Fitting a nanobody to a Helicobacter OB domain protein

A protein face made largely of β-strands poses a mixed chemical problem. Exposed backbone groups need hydrogen-bond partners, nonpolar side chains favor burial, and charged ones are costly to strip of water. The site considered here, on a transport-associated OB type 1 domain-containing protein from Helicobacter, set all three close together, with lysines lying among valines and phenylalanines.

Target sequence, possibly one domain of the protein: MNQLIGEIVAIKEAEGIAFIKVQGEGFVLGVMTLRGGLGVGERVRASFKESDVMVAHKQSEKISARNKFLSPIFSITHNEVLARVKFEFCGGEISSLISYEACKELGIEVGEEFFWFVKSNEIILERLG

Starting nanobody, 126 residues: QVQLVESGGGLVQAGGSLRLSCAASGNNNKDDFTGWYRQTPGSQRELVATIEWDQFDDAGNTNYVDSVKGRFTISGDNAKNTVYLQMSSLKPEDTAVYYCNLVQLRVTAGQGAHYWGQGTQVTVSS

Every structure and outcome below came from computation, and no binding was measured. Residues are numbered sequentially along each chain, without an antibody numbering scheme.

In the starting model, the binder's CDR1, CDR2 and nearby framework lay against the target around V9 to K12, K21 and V40, while CDR3 reached V28, F69, F89 and F115. A script chose the changes, and each step was built on and compared with the best design so far, called the current lead.

Step 1. A109T and Q111L came together in CDR3. A109 had only grazed the target's K68 and F69, and Q111 had rested on its F69 and F89. The pair scored above the starting design and became the current lead. T109 packed against target L70 and formed a backbone-to-backbone hydrogen bond with it, L111 kept the F89 contact, and binder G112 gained a backbone bond to target G26. Better backbone pairing and a nonpolar partner for F89 could both have helped, so neither change could be credited alone.

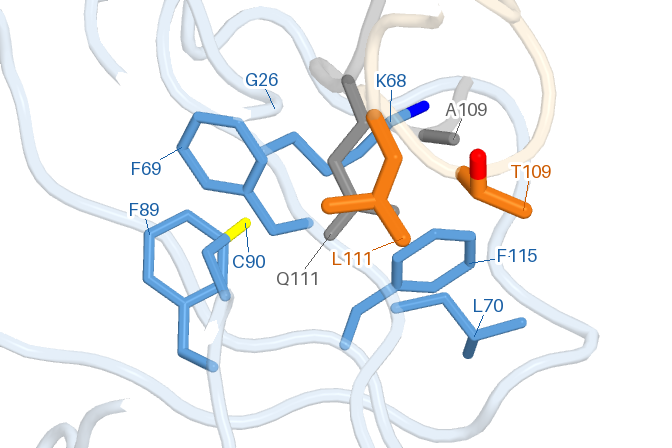
A109T and Q111L near target F69, L70 and F89, with old side chains in gray, new ones in orange and target residues in blue. Here and below, any dashes link polar atoms that lie close in one sampled model; a bond that most other predictions lack is treated as absent in the text.

Step 2. E52D shortened a CDR2 side chain that packed against target K21 and formed a salt bridge with it. The model found little difference, and E52 stayed. Aspartate preserved both interactions, presumably because a flexible lysine can reach a carboxylate at either length.

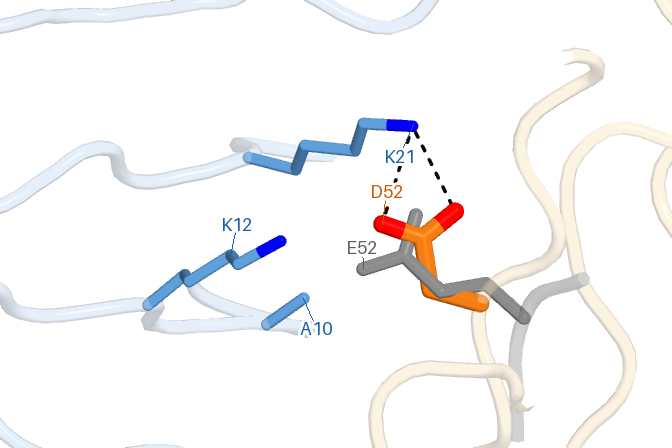
E52D beside target A10, K12 and K21.

Step 3. L105I moved the branch point of a CDR3 side chain that lay on target V28. By the model, this design was more likely to bind, and it became the current lead. Isoleucine touched the same valine, so the contacts did not explain the gain, though a subtle difference in fit or loop shape was possible.

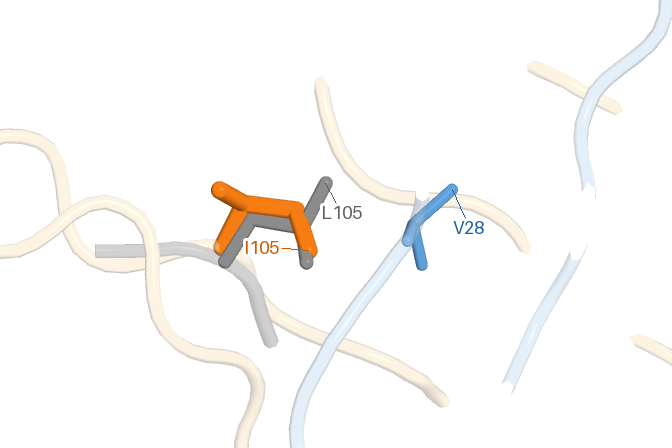
L105I next to target V28.

Step 4. T109V put a methyl in place of the hydroxyl on the CDR3 residue that packed on target L70 and bonded to its backbone. The variant scored far below the current lead and was dropped. Valine merely brushed target F69, L70 and F115, and the backbone bond was gone, although binder D57 gained a salt bridge to target K12. Losing the hold on L70 was the likely cost. Why so similar a side chain should loosen it was unclear.

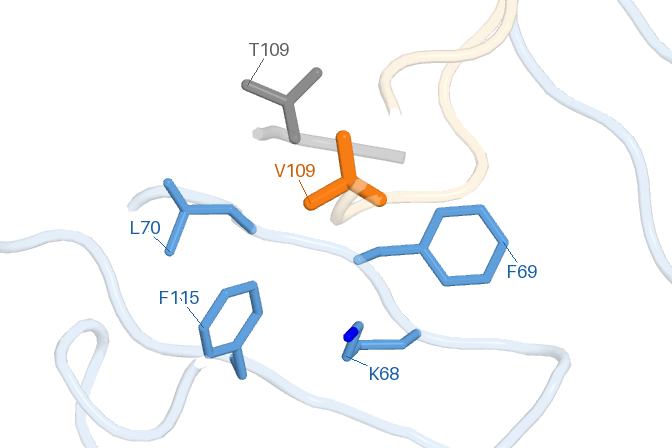
T109V among target K68, F69, L70 and F115.

Step 5. G112A added a methyl to the CDR3 glycine whose backbone bonded to target G26. It outperformed the current lead in silico and was carried forward. Alanine kept the bond and also packed on target G26 and F27. The methyl probably filled a small space, and it may have steadied the loop, since alanine allows fewer backbone conformations than glycine.

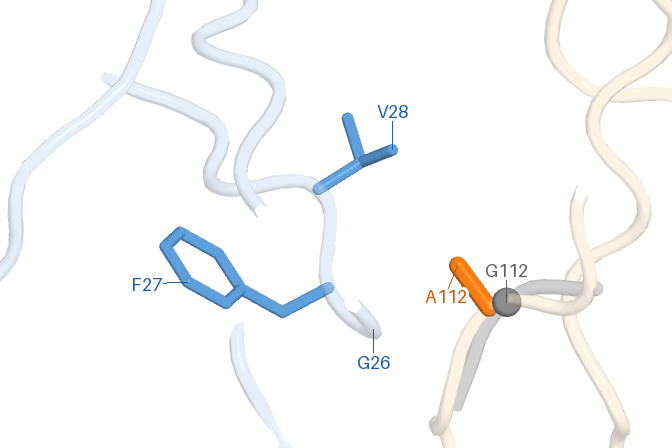
G112A alongside target G26, F27 and V28.

Step 6. D32S in CDR1 was combined with T50R in CDR2. D32 had formed a salt bridge with target K21, while T50 had packed on target V9 and hydrogen-bonded to its backbone. Together the changes were expected to reduce affinity, and neither was kept. S32 had no lasting contact, and R50 stayed on V9 but traded the backbone bond for one to target Q23. Binder L47 also left target G41, and binder E52 left target A10. A long arginine may have unsettled this patch, but its effect was not tested separately.

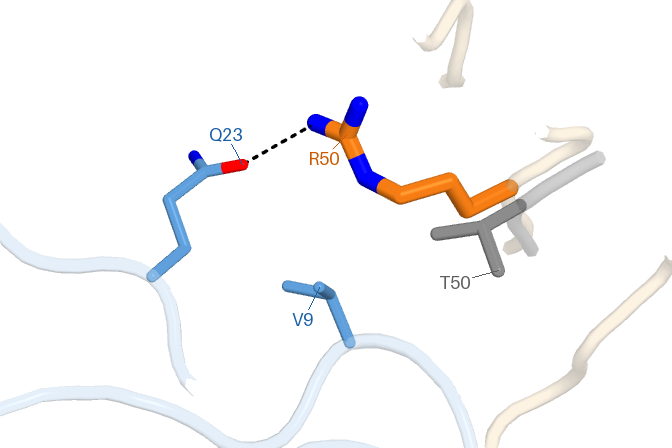
T50R with target V9 and Q23.

Step 7. E52R reversed the charge of the CDR2 residue that lay against target A10 and K21 and paired with the lysine. The design became far less likely to bind, by the model, and was discarded. No reliable placement on the target emerged, so there were no new contacts to read. Repulsion between arginine and K21 was a plausible cause.

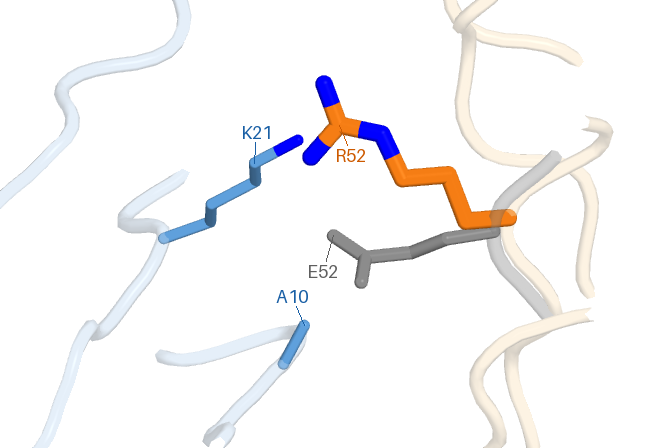
E52R near target A10 and K21, with the variant superimposed on the earlier design's pose.

Step 8. D32W put a large aromatic group in place of the CDR1 aspartate paired with target K21. It scored level with the current lead, which was retained. Tryptophan found no consistent partner, suggesting that the salt bridge had been worth little, as is common for ion pairs exposed to water. This made T50R the likelier source of the loss in step 6, without proving it.

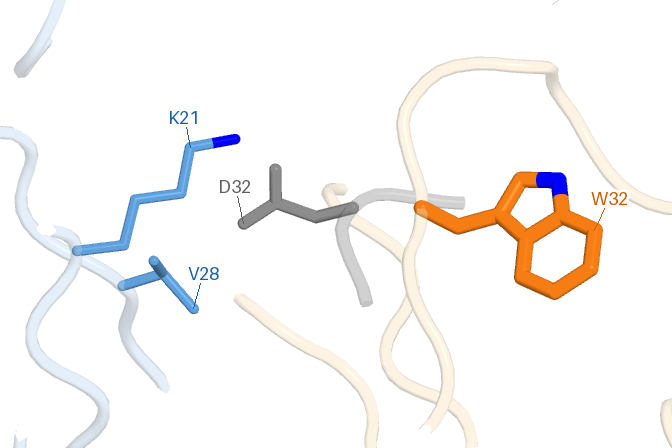
D32W in the vicinity of target K21 and V28.

Step 9. F33P removed a CDR1 ring that rested on target V9, K21 and V28. Predicted binding hardly moved, and F33 stayed. Proline made no stable contact, and binder E52 lost its packing on target A10. The contacts did not explain why these losses were tolerated.

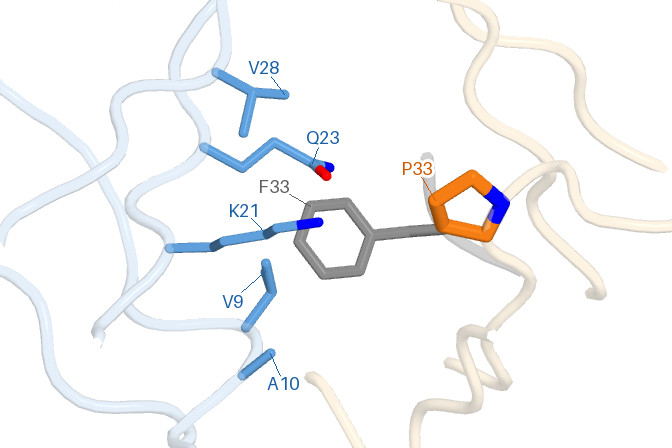
F33P facing target V9, K21, Q23 and V28.

Step 10. G110F added a ring to a CDR3 glycine that only skimmed target K68 and F69. The two designs performed alike in silico, and glycine was kept. Phenylalanine packed on target K68 and F115, so there was room for it, but the added contact apparently brought no net benefit.

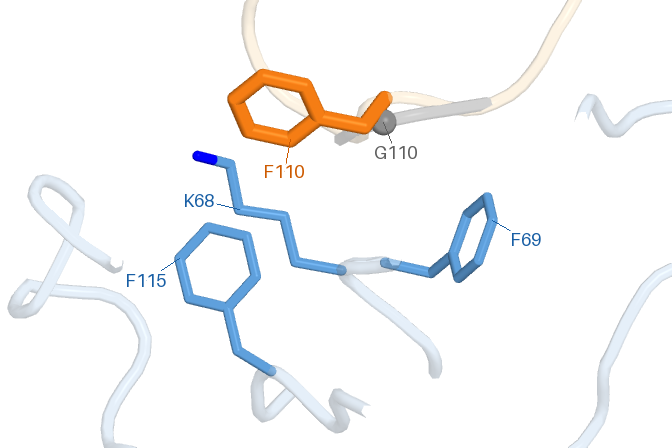
G110F by target K68, F69 and F115.

Step 11. D57S removed a CDR2 charge that had only fleeting contact with target K12. The expected affinity was essentially unchanged, as was the current lead. Serine did not engage the target, consistent with a position at the fringe of the interface.

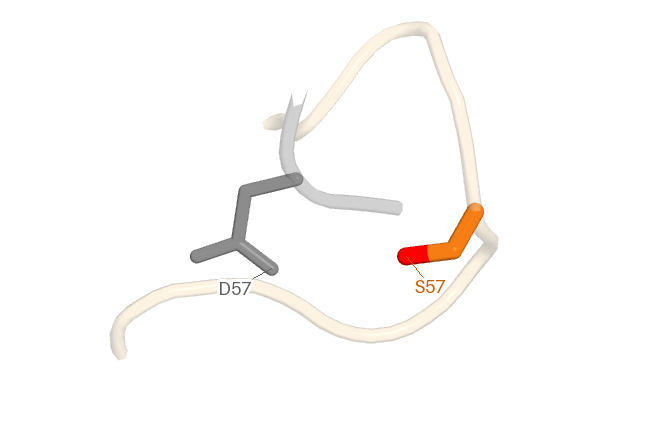
D57S, with the old binder superimposed on the new pose and no target residue near enough to be drawn.

Step 12. D32V in CDR1 accompanied H114Y in CDR3. D32 had paired with target K21, and H114 had packed on target Q23 and bonded to the backbone of target G24. The variant was about as likely to bind as the current lead, by the model, and was not adopted. V32 made no regular contact. Y114 spread over target Q23, E25 and G26 and bonded to the backbones of G24 and F27. Either that wider footprint added little, or the two changes offset each other.

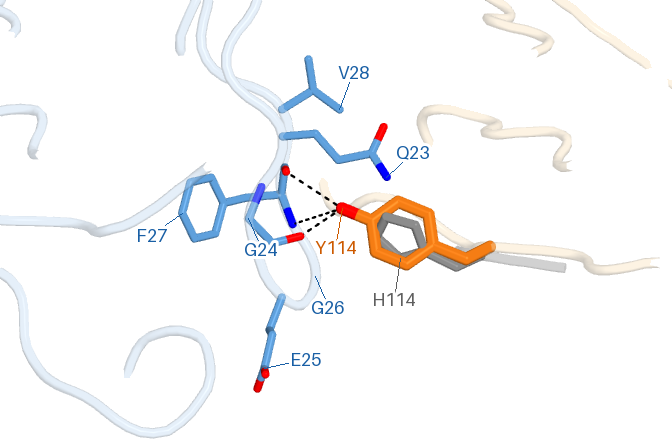
H114Y along the target stretch from Q23 to V28.

Step 13. E52F placed an uncharged ring at the CDR2 position that touched target A10 and formed a salt bridge with K21. It scored neither above nor below the current lead to any real degree, so E52 remained. Phenylalanine packed on both residues without the bridge. With aspartate and phenylalanine tolerated and arginine strongly disfavored, avoiding positive charge seemed to matter more than supplying negative charge.

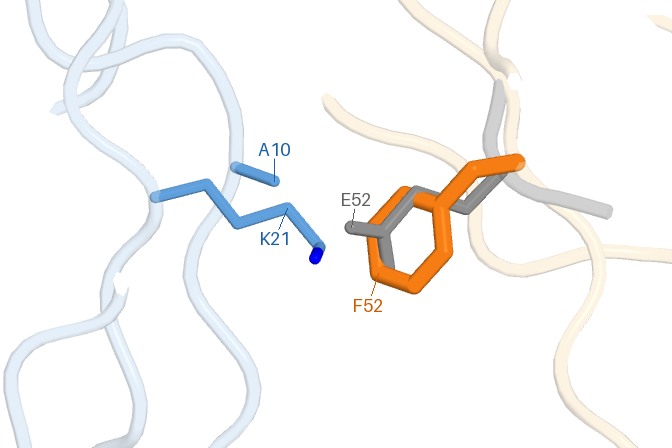
E52F against target A10 and K21.

Step 14. D32Y in CDR1 was paired with T109R in CDR3, replacing a salt-bridge partner of target K21 and the residue bonded to target L70. The result was a tie in silico, and the current lead stood. Y32 had no steady partner, while R109 kept the packing and backbone bond at L70 and added a salt bridge to target E113. Nearby contacts shifted both ways, with binder L111 gaining target F69 and binder H114 losing its bond to target G24. Set beside step 4, this suggested that the link to L70 mattered more than threonine's hydroxyl itself.

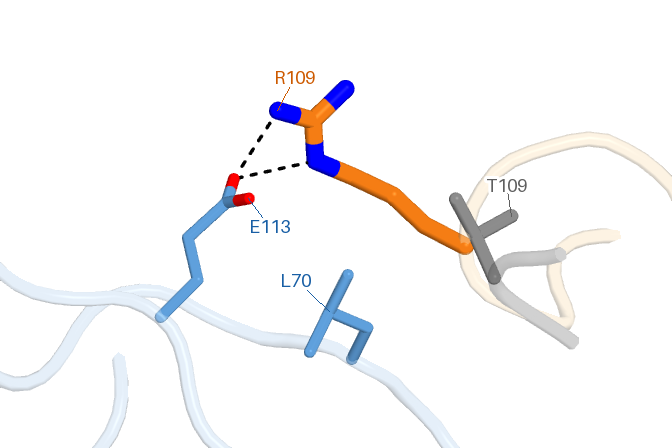
T109R with target L70 and E113.

Step 15. D57N in CDR2 came with I105F in CDR3. D57 had been just within reach of target K12, and I105 had packed on target V28. The pair was expected to leave affinity much as it was, and was set aside. N57 made no persistent contact, and F105 left V28 and only grazed target R66. Binder F33 also lost V28, while binder H114 gained a bond to target Q23. Packing on V28 thus appeared dispensable, at least in this combination.

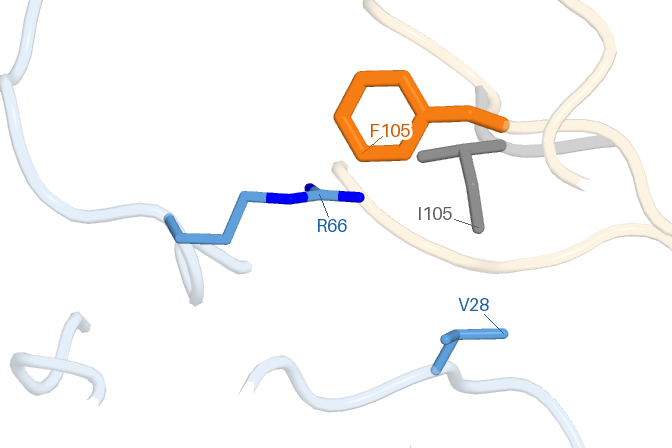
I105F with target V28 and R66.

Step 16. G110I placed a β-branched side chain on the CDR3 glycine lying loosely by target K68 and F69. It underperformed the current lead by a wide margin in silico and was rejected. Isoleucine packed on target K68, F69, L70 and F115, but the neighboring binder T109 lost its backbone bond to L70, and binder L47 and E52 lost packing farther away. Since the larger phenylalanine had been tolerated, branching close to the backbone probably distorted the loop. As in step 4, a steep fall coincided with loss of the L70 bond.

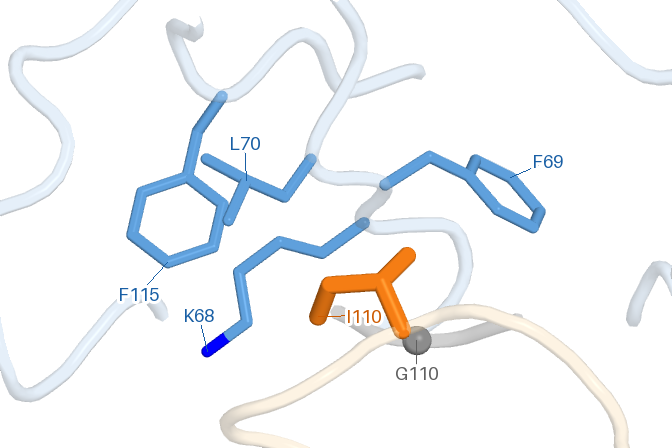
G110I amid target K68, F69, L70 and F115.

Step 17. H114T put a small polar residue in place of the CDR3 histidine that lay on target Q23 and bonded to the backbone of target G24. The change was expected to enhance affinity, and it gave the new current lead. Threonine hydrogen-bonded to Q23, while binder F33 lost contact with target V28 and binder A112 no longer packed on target G26. A compact side chain may have suited this spot, but histidine had also bonded to Q23 in some models, so that bond alone did not explain the gain.

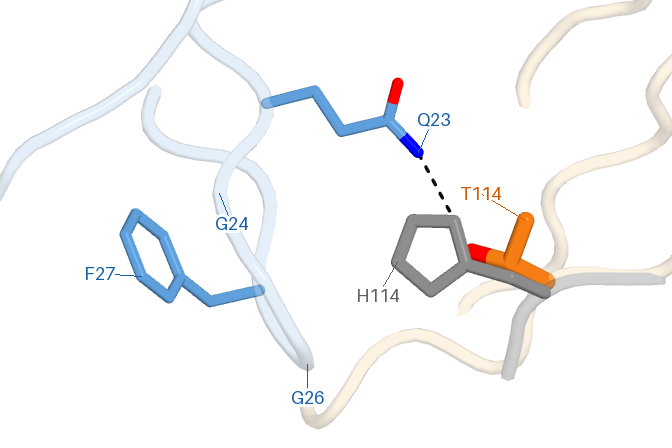
H114T near target Q23, G24, G26 and F27.

The best design overall carried L105I, A109T, Q111L, G112A and H114T, all in CDR3. It scored far above the starting nanobody, and its interface was predicted with confidence.

Final sequence: QVQLVESGGGLVQAGGSLRLSCAASGNNNKDDFTGWYRQTPGSQRELVATIEWDQFDDAGNTNYVDSVKGRFTISGDNAKNTVYLQMSSLKPEDTAVYYCNLVQIRVTTGLAATYWGQGTQVTVSS

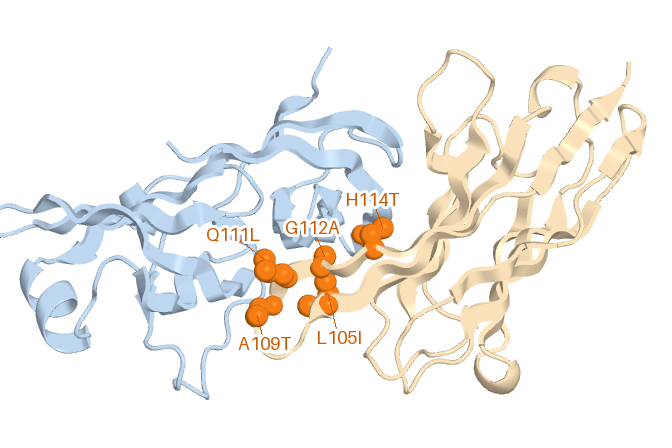
The whole final complex, with the target in pale blue, the binder in pale orange and the side chains that differ from the start as orange spheres.

For this target, the predictions favored a CDR3 held by backbone hydrogen bonds, from binder position 109 to target L70 and from position 112 to target G26. Position 109 did well with threonine and appeared to tolerate arginine, both of which kept that bond. Around these anchors, the preferred side chains were modest in size: isoleucine at 105 on target V28, alanine at 112 against F27, and threonine at 114 bonding to Q23. Leucine at 111 lay on target F89, though it was never tested alone.

A second patch placed binder T50 and L47 on target V9, N63 on A10 and the I11 backbone, and V65 on V40, with binder Y37 bonding to target Q23. Those framework residues were never varied, so their importance remained open. Positions 32, 33 and 57 were permissive, and either salt bridge to target K21 could be given up individually at little predicted cost.

The predictions argued against positive charge at 52, valine at 109, isoleucine at 110 and, less certainly, arginine at 50. Above all, they favored preserving the backbone pairing with target L70 over adding side-chain contact around it.